User: What surface does this nanobody cover on its target, a carrier domain-containing protein from Oscillospiraceae?

Target sequence: MIFKINYEKVIINTLKEIASDKNINKDTIILKDIYIDSMGWLQFLIKLEKKLKCTFEPDFLAKGKYETVEDLINGIKNYVNSK

Starting nanobody: QVQLVESGGGSVQAGGSLRLSCAASGRSISTYLVAWFRQAPGKERENVAVISSKDGSTYYAESVKGRFTISRDNAKNTVYLQMNSLKPEDTAVYYCAAFRFVLGLGGGLGVDLYWGQGTQVTVSS

Backbone model:
Amino acid sequence: MIFKINYEKVIINTLKEIASDKNINKDTIILKDIYIDSMGWLQFLIKLEKKLKCTFEPDFLAKGKYETVEDLINGIKNYVNSK
Amino acid sequence: QVQLVESGGGSVQAGGSLRLSCAASGRSISTYLVAWFRQAPGKERENVAVISSKDGSTYYAESVKGRFTISRDNAKNTVYLQMNSLKPEDTAVYYCAAFRFVLGLGGGLGVDLYWGQGTQVTVSS
């Protein structure tokens, strides 16, 4: 049995866990509406590594231009699929 | 312009202890989050422990929780990793990294990131 990864669900749930904010969705503006500090952003990457079985360098988020959560979802999906 | 130098690695028998140091020069790392990573042969680098600059809060990978302790001495510009009850699976090159996320050019996330060269830890059974 092969299961397709639901990147939207995985990423949004991880952001909700780190930010303790149940209102996060695809349209959420990352730097305006999400309050995560440096530890939180590192924890986000660490949790994603386990959930997606893919390594992210600490500067991953800085290399993309991710304005909304949807931008982040697409960036992570493309990155994981290119490996 | 931060240089990080790890020290304290070496060979030890299973059940033993080692204390790693990550000494910073060039600039204070008191406002930086500091993390230890490790990379075993043929494996990807993994986070081991993190210490926050803000309130000193810590995070540990499940595989080392209860055995490893990260600590920070800002007066010495140094971060430590105390490794107790060592196991052969802890064998790896250990790296420290200092970083903080900042407002990047164009309004996105940016990062100041510095890596050390690594120190070898070998645990024999």
């Amino acid at each position: 049995m092969i299961f397709k990864i639901n990147y939207e669900k995985v990423i949004i749930n991880t952001l909700k866990e780190i930010a303790s904010d149940k209102n996060i969705n695809k349209d959420t503006i990352i730097l305006k509406d999400i309050y995560i500090d440096s530890m939180g952003w590192l924890q986000f990457l660490i949790k994603l590594e386990k959930k997606l079985k893919c390594t992210f360098e600490p500067d991953f988020l800085a290399k993309g231009k991710y304005e909304t959560v949807e931008d982040l979802i697409n960036g992570i999906k493309n990155y994981v699929n290119s490996k | 312009q931060v240089q990080l130098v790890e020290s304290g690695g070496g060979s030890v028998q299973a059940g033993g202890s080692l204390r790693l140091s990550c000494a910073a020069s060039g600039r204070s790392i008191s406002t930086y989050l500091v993390a230890w990573f490790r990379q075993a042969p043929g494996k990807e680098r993994e986070n081991v422990a993190v210490i926050s600059s803000k309130d000193g809060s810590t995070y540990y990978a499940e595989s080392v929780k209860g055995r490893f302790t990260i600590s920070r001495d800002n007066a010495k510009n140094t971060v430590y990793l105390q490794m107790n009850s060592l196991k052969p699976e802890d064998t790896a090159v250990y790296y420290c990294a200092a970083f903080r996320f900042v407002l990047g050019l164009g309004g996105g996330l940016g990062v100041d990131l510095y890596w050390g060269q690594g120190t070898q830890v070998t645990v024999s059974s």

Reply: It covers a largely hydrophobic helical face, including target S38, M39, W41, L42 and I46, plus nearby L31 and the loop around P58 to A62. Numbering runs sequentially along each chain, with no antibody scheme. Every structure and binding outcome here is computed rather than measured. Each variant is compared with the template, the best design up to that point.

User: What does L33F/S52T/F101L/G108N do? Binder L33 in CDR1 rests on target S38 and M39, and F101 in CDR3 packs against S38 and W41, its backbone hydrogen-bonding to S38. Binder S52 and G108 graze target M39 and L31, respectively.

Reply: The calculation strongly disfavors it and finds no reliable pose. Reshaping two packing residues may spoil the fit, but no single mutation can be blamed.

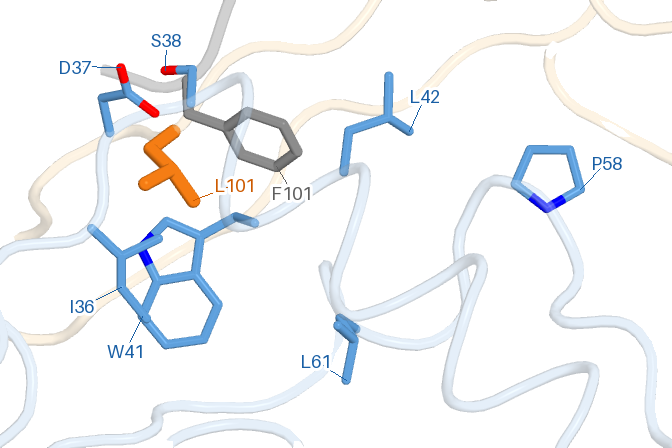
Binder F101->L near target S38, W41 and L42, with the old side chain gray, the new one orange and target residues blue. These views use one predicted model apiece and draw its polar contacts as dashes; the discussion ignores those that don't recur across predictions.

User: And S53E/L105R/G107R/L113S? Binder S53 in CDR2 and L105 in CDR3 have no lasting contacts, G107 brushes target L31, and L113 lies against target D59.

Reply: Predicted affinity is higher, and this becomes the template. Binder E53 hydrogen-bonds to target S38, a good partner for a carboxylate. R107 skims target K65, S113 skims P58, and R105 makes no steady contact.

The pose shifts: binder F37 gains target I46, F101 gains L45, and Y59 moves from I46 to M39. The hydrogen bonds from binder E44 to target T55 and from the F101 backbone to S38 disappear. The new bond and packing may explain the gain, though the mutations share the credit.

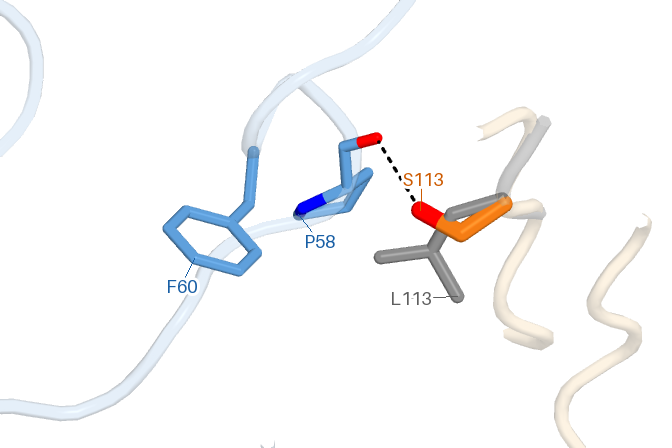
Binder L113->S near target P58 and F60, with the old binder laid onto the new pose.

User: Binder F99 in CDR3 sits against target L42. What about F99->N?

Reply: Predicted affinity is much lower, with no dependable pose. A small polar amide probably cannot replace the ring as a cover for that leucine.

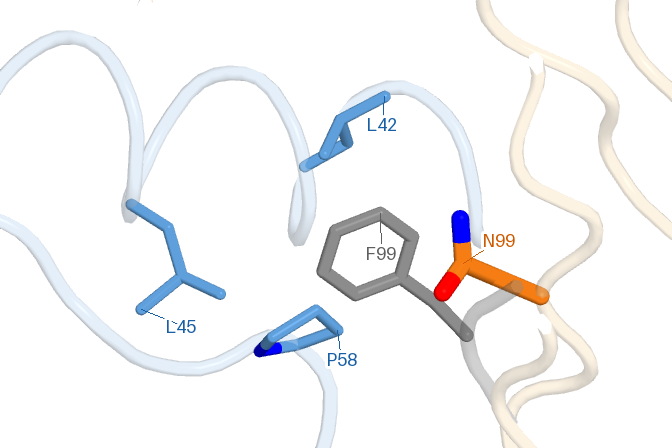
Binder F99->N near target L42, L45 and P58.

User: How does L109->I fare, where the CDR3 leucine packs against target W41?

Reply: The calculation is essentially indifferent, so the template stays. I109 still meets W41, although binder F37 loses target I46. Either aliphatic shape seems adequate beside the tryptophan.

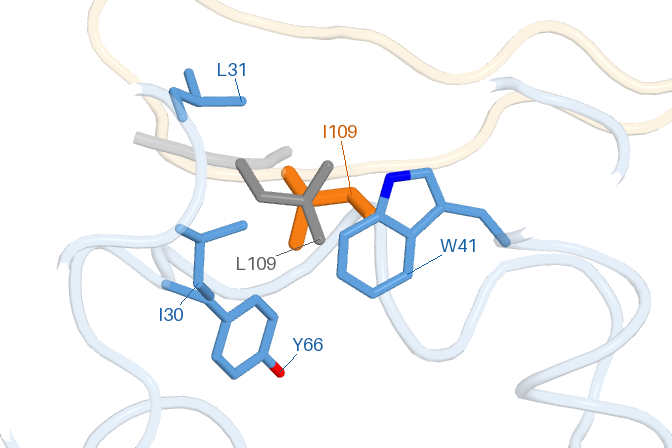
Binder L109->I near target L31, W41 and Y66.

User: Binder F101 now touches target S38, W41, L42 and L45. What happens with F101->Q?

Reply: It is disfavored by the calculation, and no convincing pose emerges. Glutamine's flexible, polar side chain is presumably a poor match for this mostly hydrophobic patch.

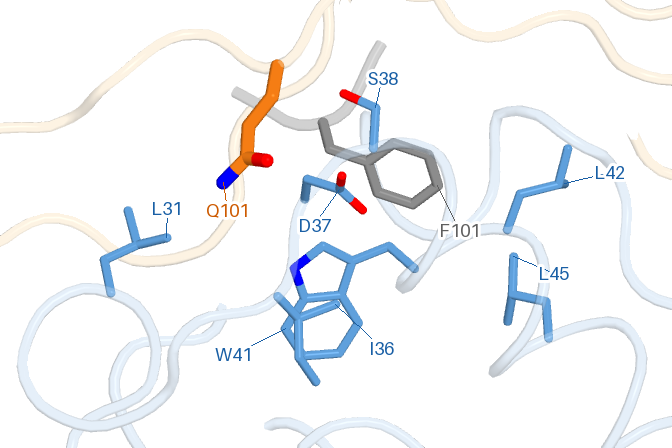
Binder F101->Q near target S38, W41, L42 and L45.

User: What about L33G/Y59F/G106L/G108S? Binder L33 contacts target S38, M39 and L42, and Y59 in CDR2 contacts M39. In CDR3, G106 has no steady partner and G108 grazes target L31 and Y66.

Reply: Predicted affinity falls sharply, and the pose is uncertain. Removing the leucine side chain could leave a gap, and replacing glycines could restrict the loop, but these effects cannot be separated.

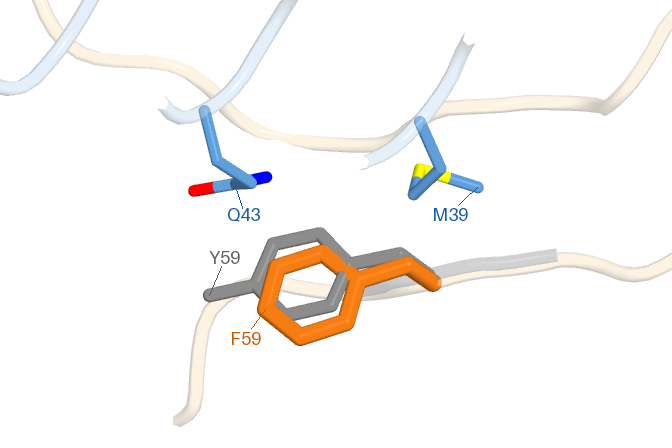
Binder Y59->F near target M39 and Q43, with the variant laid onto the earlier design's pose.

User: Binder A35 in CDR1 only just reaches target L42. What does A35->M give?

Reply: A much lower predicted affinity, without a trustworthy pose. There may be too little room for methionine, since binder L33 and F99 already surround that leucine.

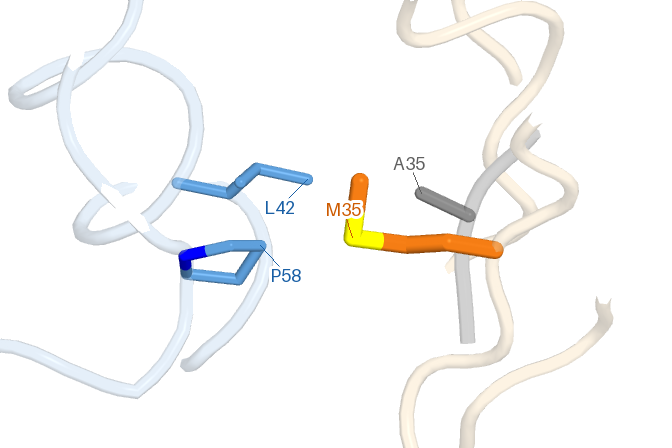
Binder A35->M near target L42 and P58.

User: And L33I/F101Q/L103E/L109F? Binder L33 and F101 pack on the helix around target L42, L103 in CDR3 brushes L31, and L109 rests on W41.

Reply: This variant is heavily disfavored by the calculation, which settles on no clear pose. F101->Q is already unfavorable alone, so the result says little about each of the other mutations.

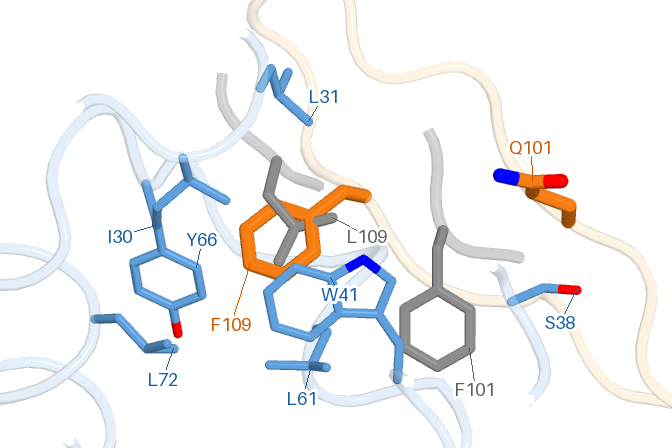
Binder L109->F and F101->Q near target L31, S38, W41 and Y66.

User: How about Y59S/F99P/V111A/D112H? Binder Y59 covers target M39 and F99 covers L42. In CDR3, V111 skims target L61 and A62, while D112 has no stable contact.

Reply: Predicted affinity is lower. The new residues make only glancing contacts: S59 with target Q43, P99 with L42, A111 with A62, and H112 with D59 and A62. Binder S113 gains packing on target P58, but that apparently cannot offset the thinner hydrophobic coverage.

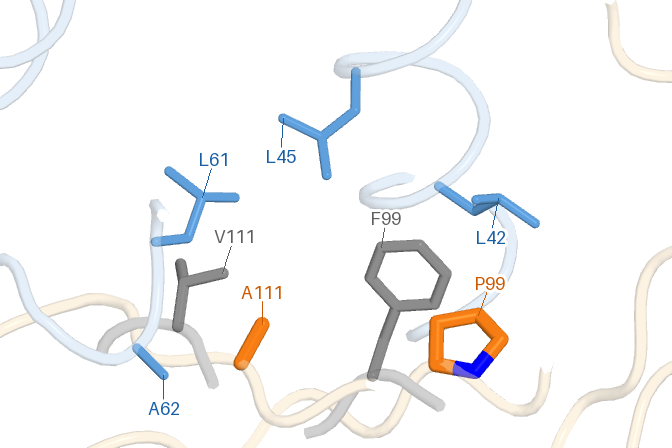
Binder V111->A and F99->P near target L42, L61 and A62.

User: What of F101M/G108R/G110R/S113T, all in CDR3? Binder F101 spans target S38, W41, L42 and L45. G108 brushes target L31 and Y66, S113 brushes P58, and G110 has no steady partner.

Reply: The calculation disfavors it. Binder M101 packs on target S38 and W41 and makes a backbone hydrogen bond to S38, but misses both leucines. The arginines only graze the target, T113 has no lasting contact, and binder Y59 loses target M39. Reduced packing is a plausible cause.

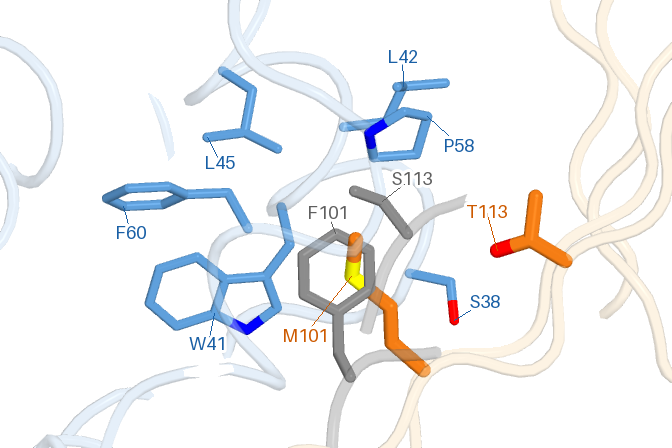
Binder F101->M and S113->T near target W41, L42, L45 and P58.

User: And F101->M alone, replacing the ring at that same patch?

Reply: Predicted affinity is again lower. Methionine keeps target S38 and W41 but lets go of L42 and L45. Hydrophobicity alone seems insufficient, and the broad, flat ring probably matters.

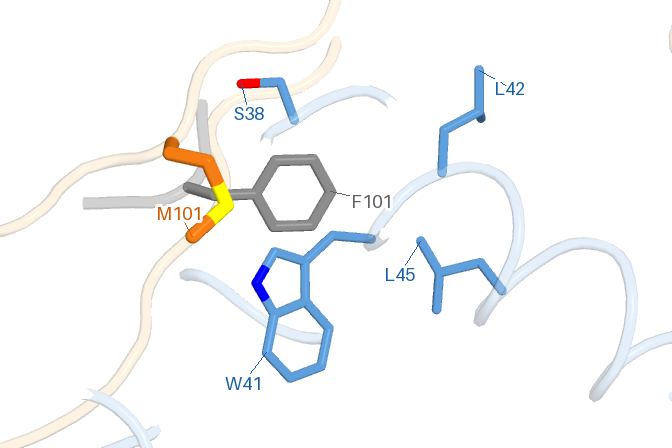
Binder F101->M near target S38, W41, L42 and L45.

User: What does L109->Y do to the binder position that leans on target W41?

Reply: It is favored by the calculation and is carried forward. Tyrosine keeps W41 and reaches target L61 and L72. Its backbone hydrogen-bonds to that of target Y66, and binder V111 pairs likewise with L61. The larger ring likely fills space that leucine and isoleucine leave open, helping CDR3 settle along the target loop.

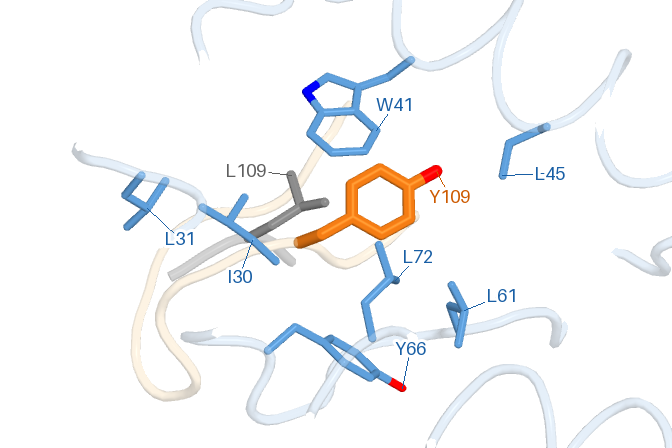
Binder L109->Y near target W41, L61, Y66 and L72.

User: Binder L103 now packs against target L31. How does L103->Y fare?

Reply: Predicted affinity drops a long way. Y103 packs on target W41 and hydrogen-bonds to it, and binder Y59, F99 and V111 gain packing on Q43, P58 and A62, respectively. However, the salt bridge from binder R45 to target E49 is lost, as is the V111 backbone bond to L61. The bulkier ring may disturb the fit elsewhere.

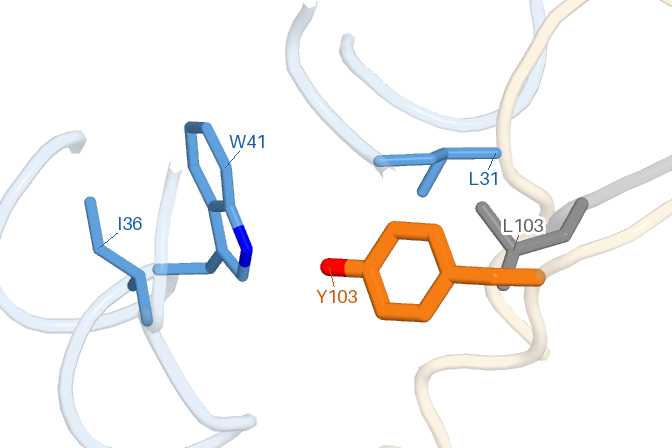
Binder L103->Y near target L31, I36 and W41.

User: And V50->S, where the CDR2 valine touches target M39 and L42?

Reply: Here predicted affinity rises, making this the template. Binder S50 keeps only M39, while the backbones of binder G108 and Y109 gain hydrogen bonds to the backbone of target G64. The local contacts do not explain the gain, though a smaller side chain might let CDR3 seat differently.

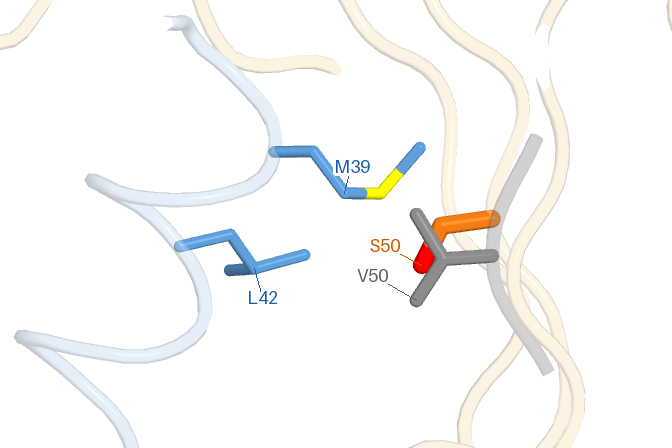
Binder V50->S near target M39 and L42.

User: In this template, binder F101 lies on target S38, W41 and L42. What about F101->Y?

Reply: The calculation strongly disfavors it. Y101 keeps S38 and W41 and adds a backbone bond to S38, but loses L42 as the pose shifts. Binder F99 also loses L42, L103 loses Y66, and R45 swaps its salt bridge from target E49 to E57. Binder L33 gains L42 and E44 bonds to T55, evidently without compensating. The patch probably cannot accommodate the hydroxyl in the template's pose.

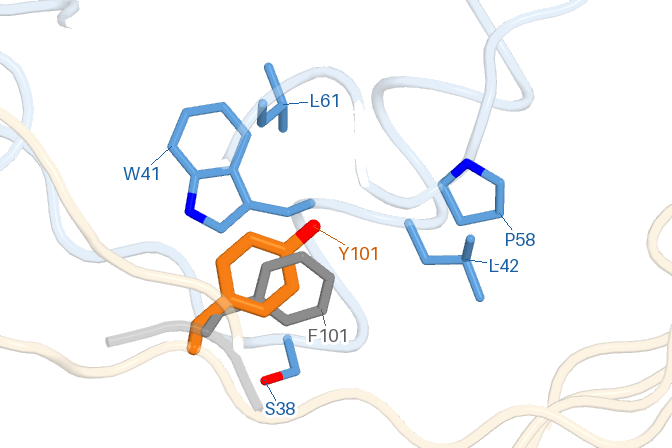
Binder F101->Y near target S38, W41 and L42, with the old binder laid onto the new pose.

User: What happens with L103Y/R105L/Y109L/V111I? Binder L103 now contacts target W41 and Y66, R105 contacts L31, Y109 contacts A62, and V111 contacts L61. The backbones of Y109 and V111 bond to target G64 and L61, respectively.

Reply: Predicted affinity is lower. In a shifted pose, Y103 meets target L31, L105 meets K65, and I111 meets L45, F60 and L61. L109 packs on W41 and pairs with the Y66 backbone. The backbone bonds from binder G104, G108 and G110 to the target loop vanish, along with the former ones at 109 and 111, which may outweigh the new packing.

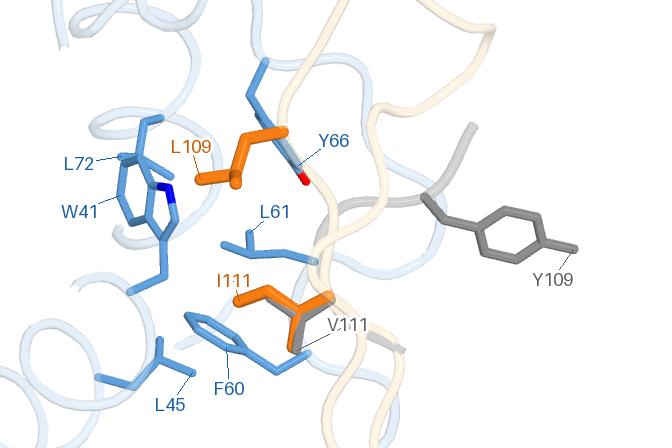
Binder Y109->L and V111->I near target W41, L45, F60 and L61, with the old binder laid onto the new pose.

User: And L33R/T58V/F99W/S113F? Binder L33 rests on target S38 and M39, T58 in CDR2 grazes M39, F99 covers L42, and S113 hydrogen-bonds to the P58 backbone.

Reply: Predicted affinity is far lower, and no credible pose appears. Added charge and bulk may crowd the helix, and phenylalanine cannot make serine's side-chain bond, but the individual effects are unresolved.

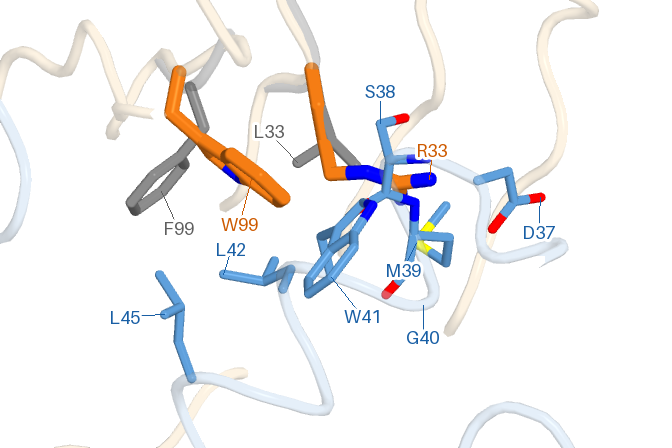
Binder L33->R and F99->W near target S38, M39 and L42, with the variant laid onto the earlier design's pose.

User: Which design comes out best?

Reply: The template carrying V50S/S53E/L105R/G107R/L109Y/L113S. Its predicted affinity is much higher than the starting nanobody's, and its modelled interface is confident.

Final sequence: QVQLVESGGGSVQAGGSLRLSCAASGRSISTYLVAWFRQAPGKERENVASISEKDGSTYYAESVKGRFTISRDNAKNTVYLQMNSLKPEDTAVYYCAAFRFVLGRGRGYGVDSYWGQGTQVTVSS

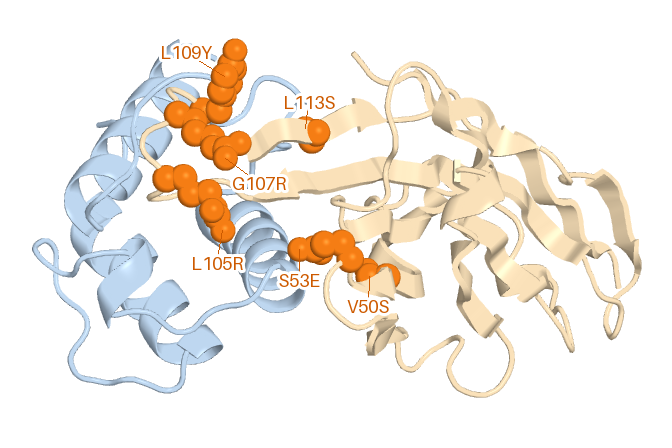
The final complex, with the target pale blue, the binder pale orange and side chains that differ from the start as orange spheres.

User: So what does this target want from a binder?

Reply: The predictions favor hydrophobic cover for the helix around target W41 and L42, using phenylalanine at binder 99 and 101 and leucine at 103. Binder L33 and Y59 cover target M39, though neither is tested alone, and small residues suit 35 and 50.

Along the target loop, they favor tyrosine at binder 109 and a CDR3 whose backbone pairs with target L61, G64 and Y66 through G104 and residues 108 to 111. Polar contacts complete the modelled interface: binder E53 with target S38, R45 with E49, and S113 with the P58 backbone.

The predictions argue against asparagine at binder 99, glutamine, methionine or tyrosine at 101, and extra bulk at 35 or 103. New contacts tend to be a poor trade when they displace the packing on target L42 or the backbone pairing with the loop.